# Mutating a minibinder against a HicB family antitoxin

The target is a type II toxin-antitoxin system HicB family antitoxin from Peptoniphilaceae.

Target sequence: MAISQDVKAYPIYLKKIDGFYAVWNDSIPIATQGKTLEEALYMAKDAIELMAYDAFCNGEKIIDPDENVETEDDYDFKNFVVCDLYRYVRLDNENKVKKNCTIPESLAKAAENRGINFSKVLTYALEKEMEMV

Starting binder sequence: MRERIREFIEDLRRVFAGDFDFQIPSPPESMEELEEMLEEFEEELQRVVDSPRKRRLYKWQFRKILVEYLLELSKQ

A model of the two together, with the target as the first chain:
């Protein structure tokens, strides 16, 4: 069994503060926290996967792990978290909503006869409209 | 560091054309305060932002700023 090319291990640093664990990696960058070590590791994984999703949505390259990354801050632990870099992209492709709207009947019929995908056209139009804001 | 919080909130106000009505807070002094601030922030996000994924991204960005502040404070 092969591990997907989109699954990578990222280094992170952790420090105990006031009964919490702070976790960070300045090169990605991420910073988050958890009440337990388990929670902090989960939060770090999720943060990296979210940042990968953000990069994907912006057409930017996802920052690769550098196992030799260092930090200038004091820390208690250095650890690695295994991240699925396309997790949120796949979830996004599965999470769609229905929106009710009305359009001129003759236009709707013409579009249907031409096999136009209403959802795809609407999505594109909304993306363009949001760019003008 | 206090400027980063203000700039982040002001950026969100611009993104949402002033509809984002979150009072710019003083920086947190503890993890407990950080969590309280994130809960209040999420309440306003739910009112203004329809996309669950965008809400999650904005909350992570704010959390990052707050944790970084507490990390700097711990060095003093």

All structures and binding effects described here are computed, and none has been measured.

## Trial 1: K64E

Problem: What happens when Lys64, in the binder's third helix, becomes glutamate?

Solution: Predicted affinity falls sharply. Lys64 lies against target Pro29, Ile30 and Ala31, whereas the mutant cannot be placed reliably on the target. Glutamate reverses the charge and offers less hydrocarbon to this largely nonpolar stretch, and either change could matter.

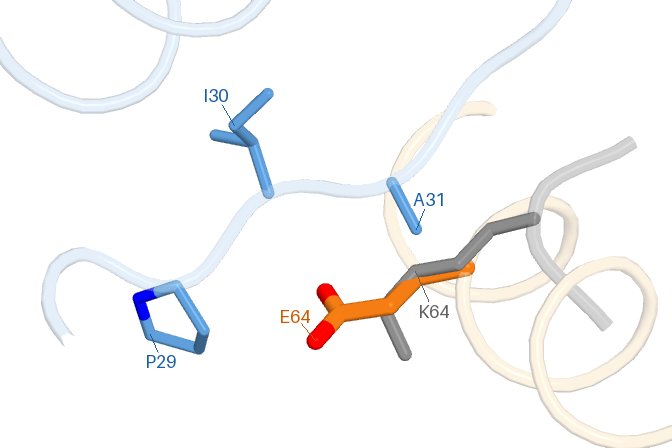
K64E beside target Pro29, Ile30 and Ala31, with the old side chain gray, the new one orange and target residues blue. In every panel, a dashed line is a polar contact in that particular model; some don't hold up in repeat predictions, and the text doesn't count them.

## Trial 2: K64P/S74N

Problem: How does the binder fare with proline at 64 and asparagine at 74, both in helix 3?

Solution: It is a much poorer predicted binder, with no dependable docked structure. The original Ser74 hydrogen-bonds to target Lys15. Proline lacks a backbone NH and may distort the helix, but its effect cannot be separated from that of Asn74.

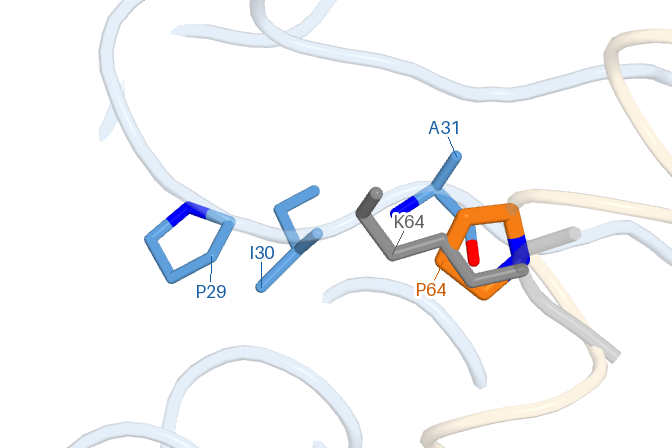
K64P with target Pro29, Ile30 and Ala31.

## Trial 3: K64W/S74Q

Problem: What if the same positions take tryptophan and glutamine?

Solution: The pair is expected to reduce affinity. Trp64 keeps lysine's contacts with target Pro29, Ile30 and Ala31, while Gln74 rests against target Ile17 and lacks serine's hydrogen bond to Lys15. The cost could lie in that missing bond or in tryptophan's bulk.

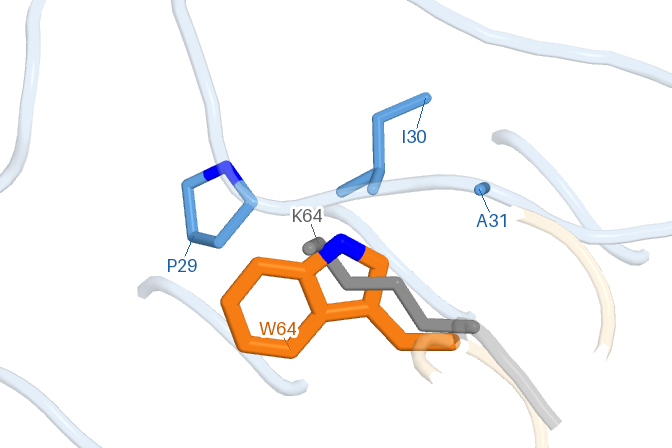
K64W with target Pro29, Ile30 and Ala31.

## Trial 4: R63L

Problem: What does leucine do in place of Arg63 in binder helix 3?

Solution: It is predicted to be very harmful. Arg63 lies along target Thr32 and Met43 and hydrogen-bonds to Gln33; leucine only grazes them. Binder Leu34 and Glu35 also lose contact with target Gln33 and Phe20, respectively, although binder Arg53 gains Tyr88 and Leu91. The site seems to need arginine's reach and polar tip.

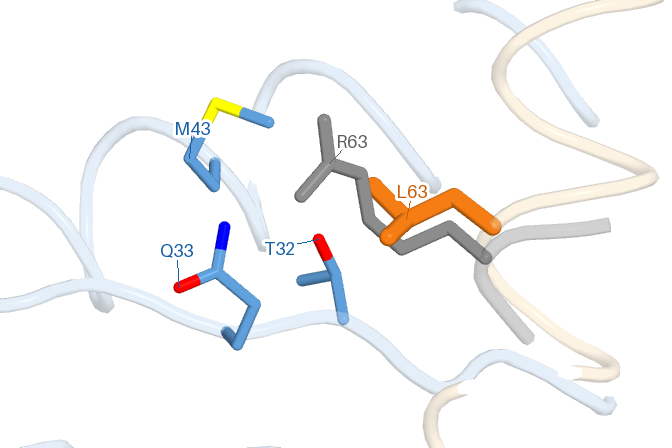
R63L with target Thr32, Gln33 and Met43.

## Trial 5: R63F

Problem: How does an aromatic ring fare at binder position 63?

Solution: Predicted affinity drops steeply, and the binding mode becomes uncertain. Phenylalanine is larger than leucine, but its rigid ring cannot reproduce arginine's hydrogen bond to target Gln33. Nonpolar bulk alone appears insufficient.

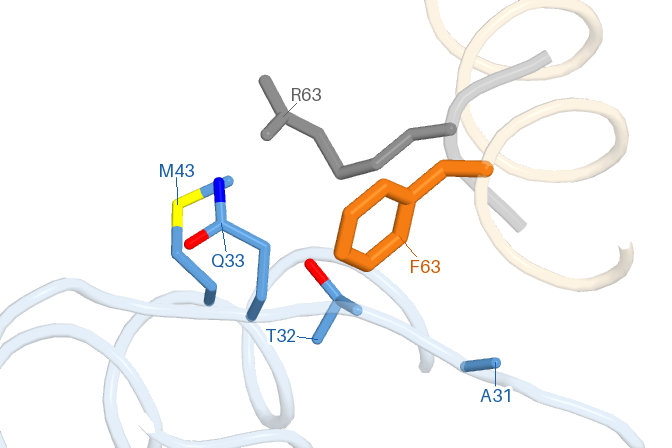
R63F with target Ala31, Thr32, Gln33 and Met43.

## Trial 6: E35F/K64Y

Problem: What follows from phenylalanine at 35, in binder helix 2, together with tyrosine at 64?

Solution: The result is a far poorer predicted binder. Phe35 keeps glutamate's contact with target Phe20 and adds Gln33 and Lys35, while Tyr64 retains lysine's partners. Binder Arg63 leans onto target Gln33 and leaves Met43, and binder Glu68 approaches the like-charged target Asp26. These shifts may outweigh the added packing.

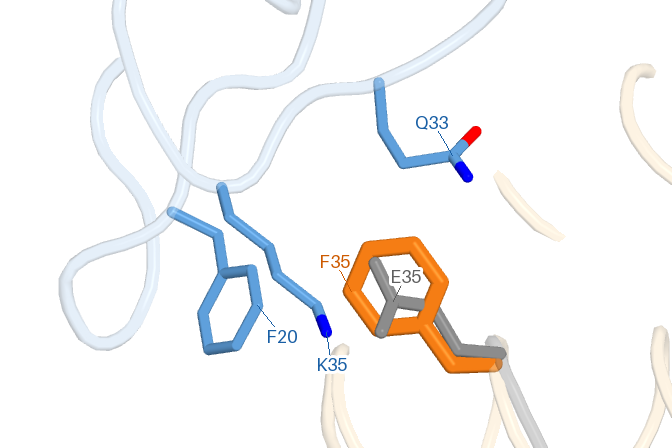
E35F with target Phe20, Gln33 and Lys35, the old binder laid onto the new pose.

## Trial 7: R56M/R63Y

Problem: What happens when these two arginines of binder helix 3 become methionine and tyrosine?

Solution: The change is expected to reduce affinity greatly, and no convincing complex emerges. The original Arg56 touches target Tyr88, while Arg63 bonds to Gln33. The earlier substitutions at 63 make Tyr63 a plausible cause, but Met56 is not tested alone.

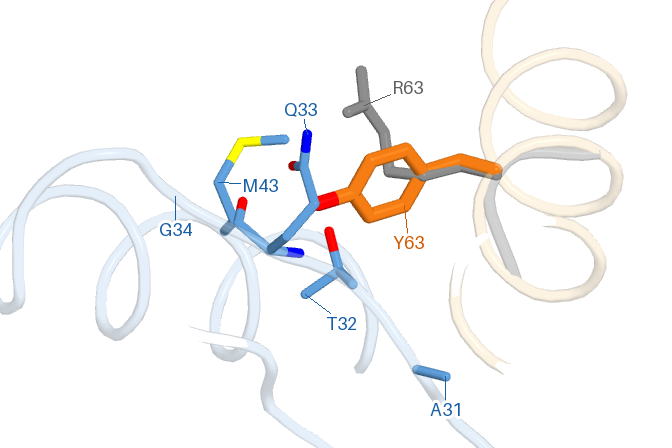
R63Y with target Ala31, Thr32, Gln33, Gly34 and Met43, the variant laid onto the earlier design's pose.

## Trial 8: K64D

Problem: How does aspartate do at binder position 64?

Solution: It is predicted to be severely harmful, leaving the binder's placement unresolved. Aspartate has even less hydrocarbon than glutamate to lay against target Pro29, Ile30 and Ala31. Together, the two acids suggest that this spot suits a short, negative side chain poorly.

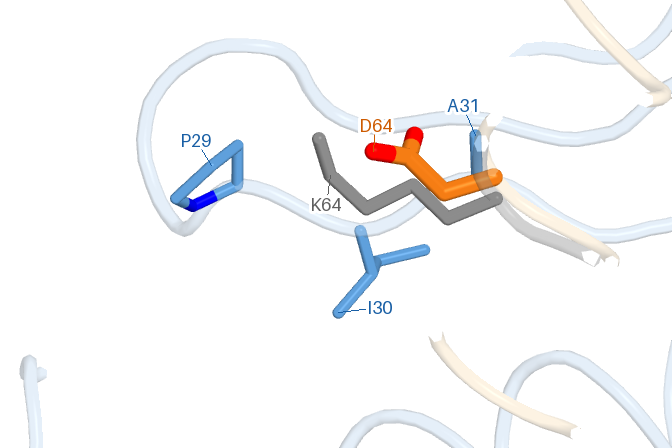
K64D with target Pro29, Ile30 and Ala31.

## Trial 9: K64Y/L71H

Problem: What if tyrosine at 64 is paired with histidine at 71, further along helix 3?

Solution: Predicted affinity is about unchanged, and the parent sequence stays. Tyr64 again covers lysine's patch. Leu71 touches target Ala22 and Trp24, whereas His71 touches Trp24 and Asp73. Binder Met31 gains target Ile17 and Asp18, including a backbone hydrogen bond to the latter. Position 64 therefore seems able to do without a positive charge. The contrast with trial 6 casts suspicion on E35F, though His71 could be compensating here.

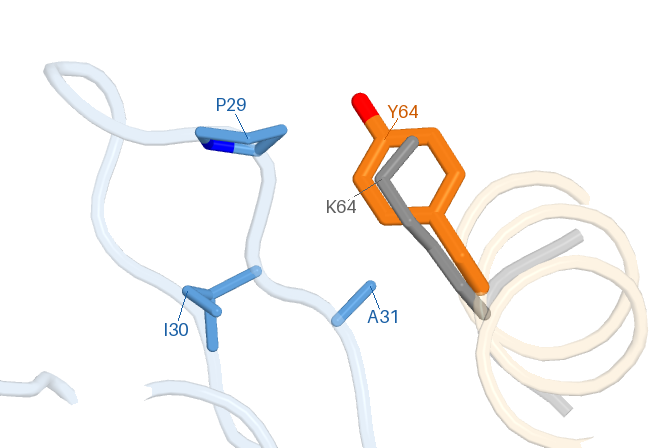
K64Y with target Pro29, Ile30 and Ala31.

## Trial 10: R53D/R63N

Problem: How do aspartate at 53 and asparagine at 63, both in helix 3, affect the binder?

Solution: Predicted affinity falls a long way, and no docked arrangement is trustworthy. Binder Arg53 originally hydrogen-bonds to target Tyr53 and forms a salt bridge with Asp92, which an aspartate could repel. Asn63 is polar but probably too short to stand in for arginine. Either mutation could be responsible.

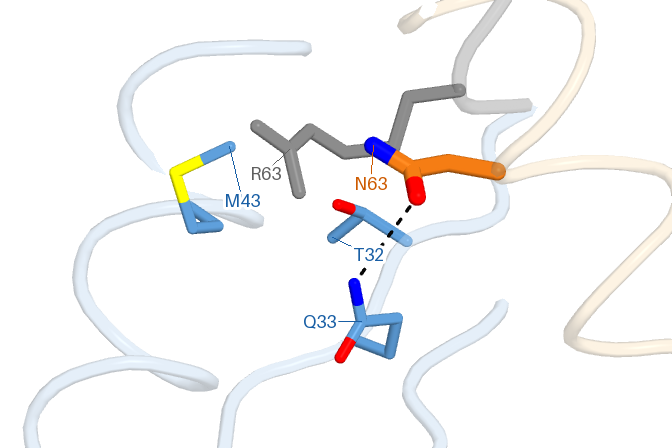
R63N with target Thr32, Gln33 and Met43.

## Trial 11: E68K

Problem: What does reversing the charge of Glu68 in binder helix 3 do?

Solution: It yields a better predicted binder, which becomes the parent sequence. Glu68 touches target Ala31; lysine keeps that contact and forms salt bridges with Asp26 and Asp73. Replacing an acid with a base near these carboxylates likely explains the gain. Elsewhere, binder Met31 picks up target Ile17 and Asp18, while binder Val67 leaves Gln33.

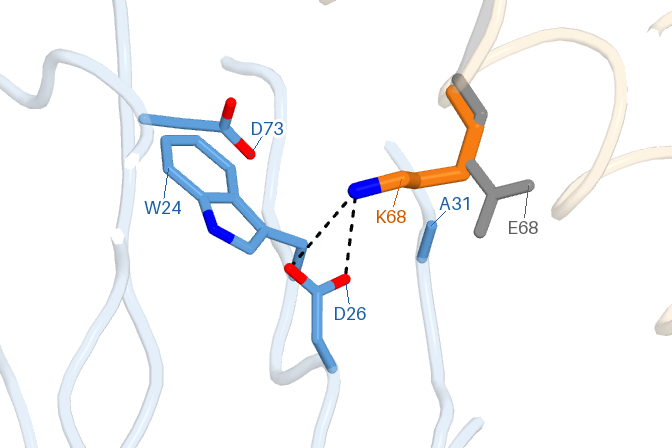
E68K with target Trp24, Asp26, Ala31 and Asp73.

## Trial 12: I5A/R53I

Problem: With Lys68 in place, what do alanine at 5, in helix 1, and isoleucine at 53 contribute?

Solution: Together they are predicted to be harmless but no real help, so neither is kept. Position 5 has no lasting target contact before or after. In this parent sequence Arg53 touches only target Tyr53, while isoleucine also reaches Tyr88, Leu91 and Asp92. Binder Leu57 gains target Leu50. Possibly offsetting this, binder Trp60 loses target Asp54 and a hydrogen bond to the Ala47 backbone, and Lys68 loses its bridge to Asp73.

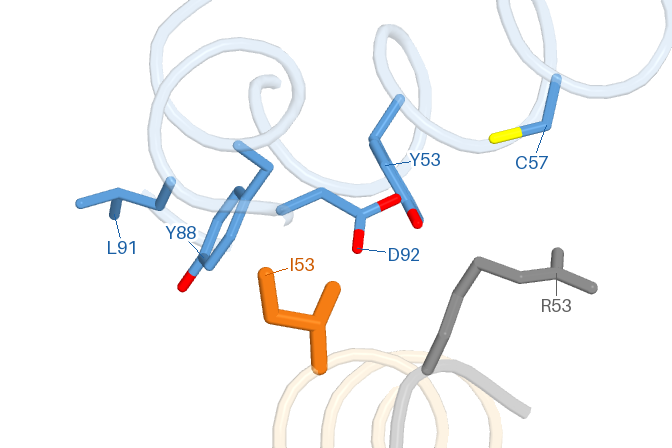
R53I with target Tyr53, Cys57, Tyr88, Leu91 and Asp92.

## Trial 13: R53Q/L71Q

Problem: What happens with glutamine at both 53 and 71, toward opposite ends of binder helix 3?

Solution: This is a much poorer predicted binder, whose position on the target is unclear. In the parent sequence, Arg53 and Leu71 lie against target Tyr53 and Trp24, respectively. Flexible amides may cover those rings less well, but the two effects cannot be told apart.

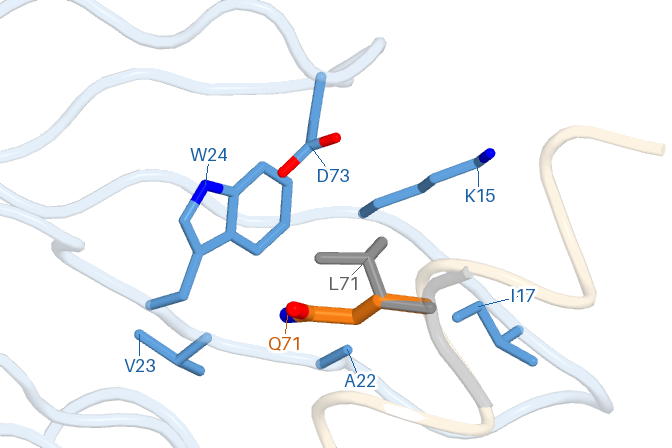
L71Q with target Lys15, Ile17, Ala22, Val23, Trp24 and Asp73, the variant laid onto the earlier design's pose.

## Trial 14: D19R/R53I

Problem: What if isoleucine at 53 comes with arginine at 19, in a binder loop?

Solution: Predicted affinity rises, and both mutations join E68K in the parent sequence. Ile53 again meets target Tyr53, Tyr88, Leu91 and Asp92, a mostly hydrophobic group suited to its branched chain. Binder Gln46 gains target Tyr124 and a backbone hydrogen bond with Lys120, and binder Arg55 forms a salt bridge to Glu127. Trp60 loses the same contacts as in trial 12, and binder Leu34 leaves target Gln33.

Position 19 has no steady target contact before or after, so any role it plays is presumably indirect. Since R53I brings no net gain alongside I5A, neither mutation can take sole credit.

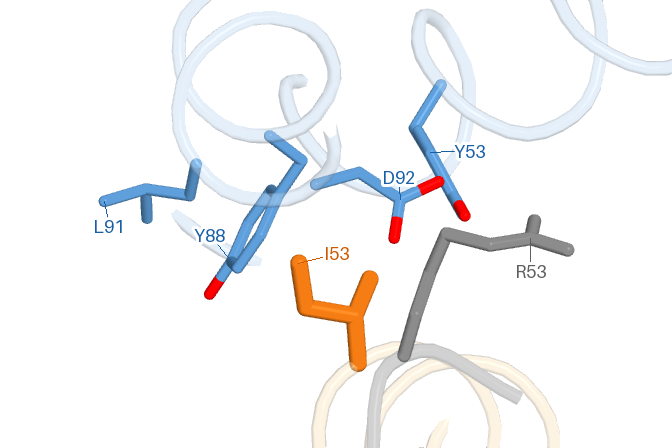
R53I with target Tyr53, Tyr88, Leu91 and Asp92, the old binder laid onto the new pose.

## Trial 15: L38Q/L71I

Problem: How does the binder respond to glutamine at 38, in helix 2, and isoleucine at 71?

Solution: The combination is predicted to be harmful. Leu38 only brushes target Gln33, and glutamine makes no steady contact. Ile71 keeps target Ala22 and Trp24 and adds Asp73, but binder Glu72 also nears that acid, inviting repulsion. Binder Gln46 loses its bond with target Lys120, and binder Leu57 leaves Tyr53. These indirect changes may account for the decline.

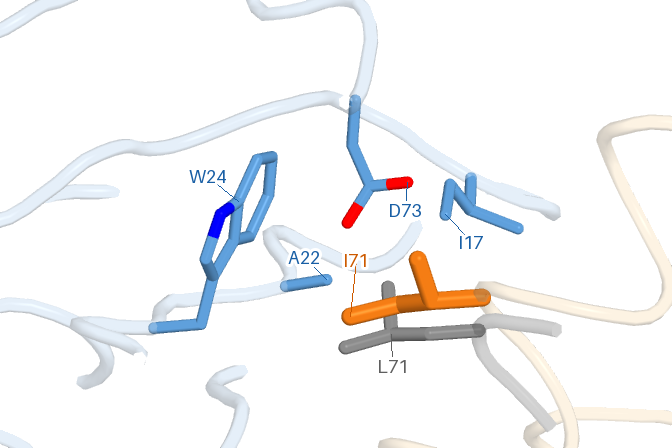
L71I with target Ile17, Ala22, Trp24 and Asp73.

## Trial 16: R63I

Problem: What does isoleucine do at position 63 of the current parent sequence?

Solution: It is expected to reduce affinity. Ile63 holds on to target Thr32 but gives up Met43 and the hydrogen bond to Gln33. Binder Leu34 and Val67 gain contact with Gln33 as Met31 loses it, and hydrogen bonds from binder Gln46 to target Lys120 and from Trp60 to the Ala31 backbone disappear. Again, a short nonpolar chain seems unable to do arginine's job.

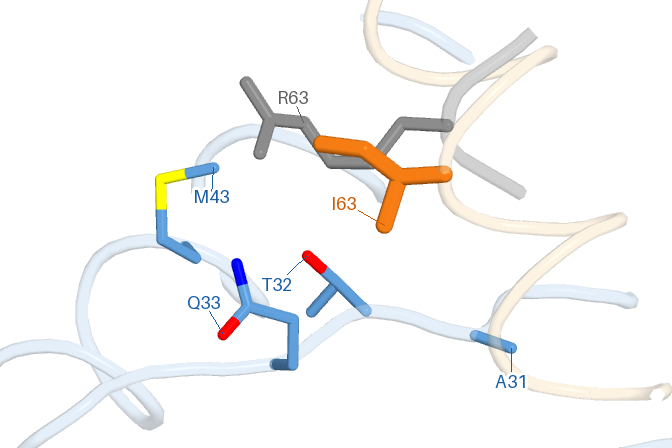
R63I with target Ala31, Thr32, Gln33 and Met43.

## Trial 17: E42A

Problem: What happens when Glu42 in binder helix 2 is trimmed to alanine?

Solution: Predicted affinity hardly moves, and the parent sequence is retained. The salt bridge to target Lys128 gives way to a glancing contact with Tyr124, and binder Arg56 loses target Leu50. The bridge apparently contributes little, as is common when water competes for both charges.

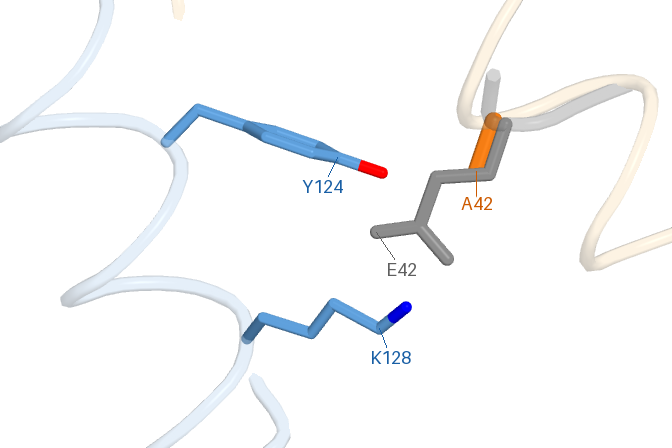
E42A with target Tyr124 and Lys128.

## Trial 18: K54H/L57Y

Problem: How do histidine at 54 and tyrosine at 57, early in binder helix 3, fare?

Solution: They make a poorer predicted binder. Lys54 skims target Tyr53 and Cys57, whereas histidine meets Met132. Leu57 sits against target Leu50, Tyr53 and Asp54; tyrosine keeps only Asp54, to which it hydrogen-bonds. Binder Val67 regains target Gln33, but Gln46 and Arg55 lose their links to target Lys120, Tyr124 and Glu127. The new bond may not repay the lost packing, though neither mutation is isolated.

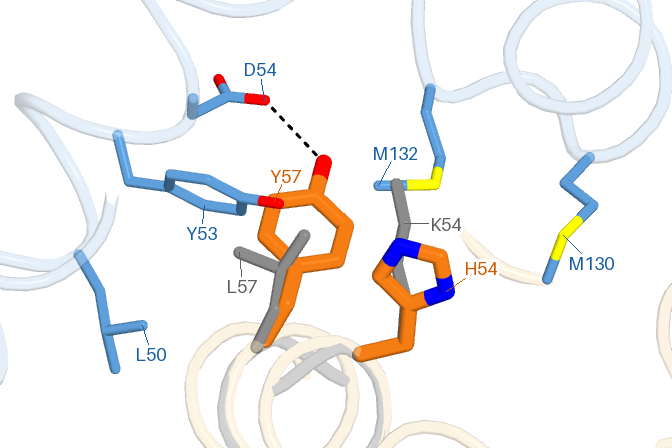
L57Y and K54H with target Leu50, Tyr53, Asp54, Met130 and Met132, the old binder laid onto the new pose.

## The final design

The best design carries D19R/R53I/E68K. It is a far better predicted binder than the starting sequence, and its interface is modelled with confidence.

Final binder sequence: MRERIREFIEDLRRVFAGRFDFQIPSPPESMEELEEMLEEFEEELQRVVDSPIKRRLYKWQFRKILVKYLLELSKQ

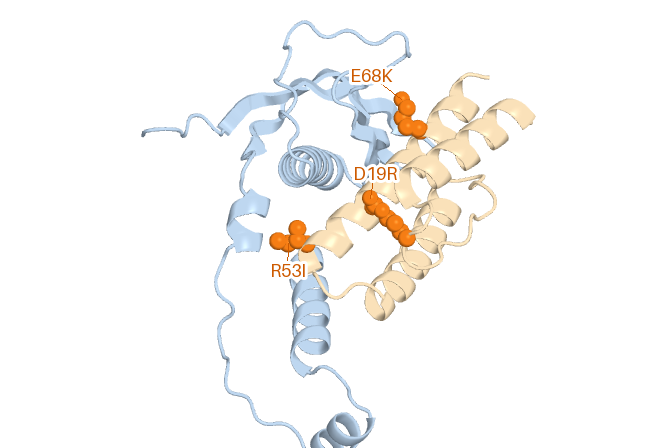
The whole final complex, with the target pale blue, the binder pale orange and side chains that differ from the start as orange spheres.

## What this target wants from a binder

The predictions favor an interface carried by binder helix 3. The clearest preference is arginine at 63, reaching target Thr32 and Met43 and bonding to Gln33; every variant that replaces it is a poorer predicted binder. Position 64 appears to need enough hydrocarbon to cover target Ile30 and Ala31, as lysine and, in one pairing, tyrosine provide. Lysine is favored over glutamate at 68, near target Asp26 and Asp73, although its salt bridges do not persist in the final model.

Nonpolar side chains supply much of the rest. Binder Ile53 and Leu57 cover target Leu50, Tyr53, Tyr88 and Leu91 between them, and Leu71 meets Ala22 and Trp24. Binder Trp60 lies against target Ile30, Ala47, Leu50 and Met51, and Val67 against Ala31 and Thr32, though neither is varied. From helix 2, Met31 and Glu35 meet target Phe20 and Gln33. Binder Gln46, Asp50 and Arg55 engage the target helix bearing Lys120, Tyr124 and Glu127, while the Glu42 salt bridge seems dispensable.

The predictions argue against replacing Arg63 and against acids at 64 or 68. On the weaker evidence of paired mutations, they also disfavor proline at 64, phenylalanine at 35, aspartate or glutamine at 53, tyrosine at 57 and glutamine at 71.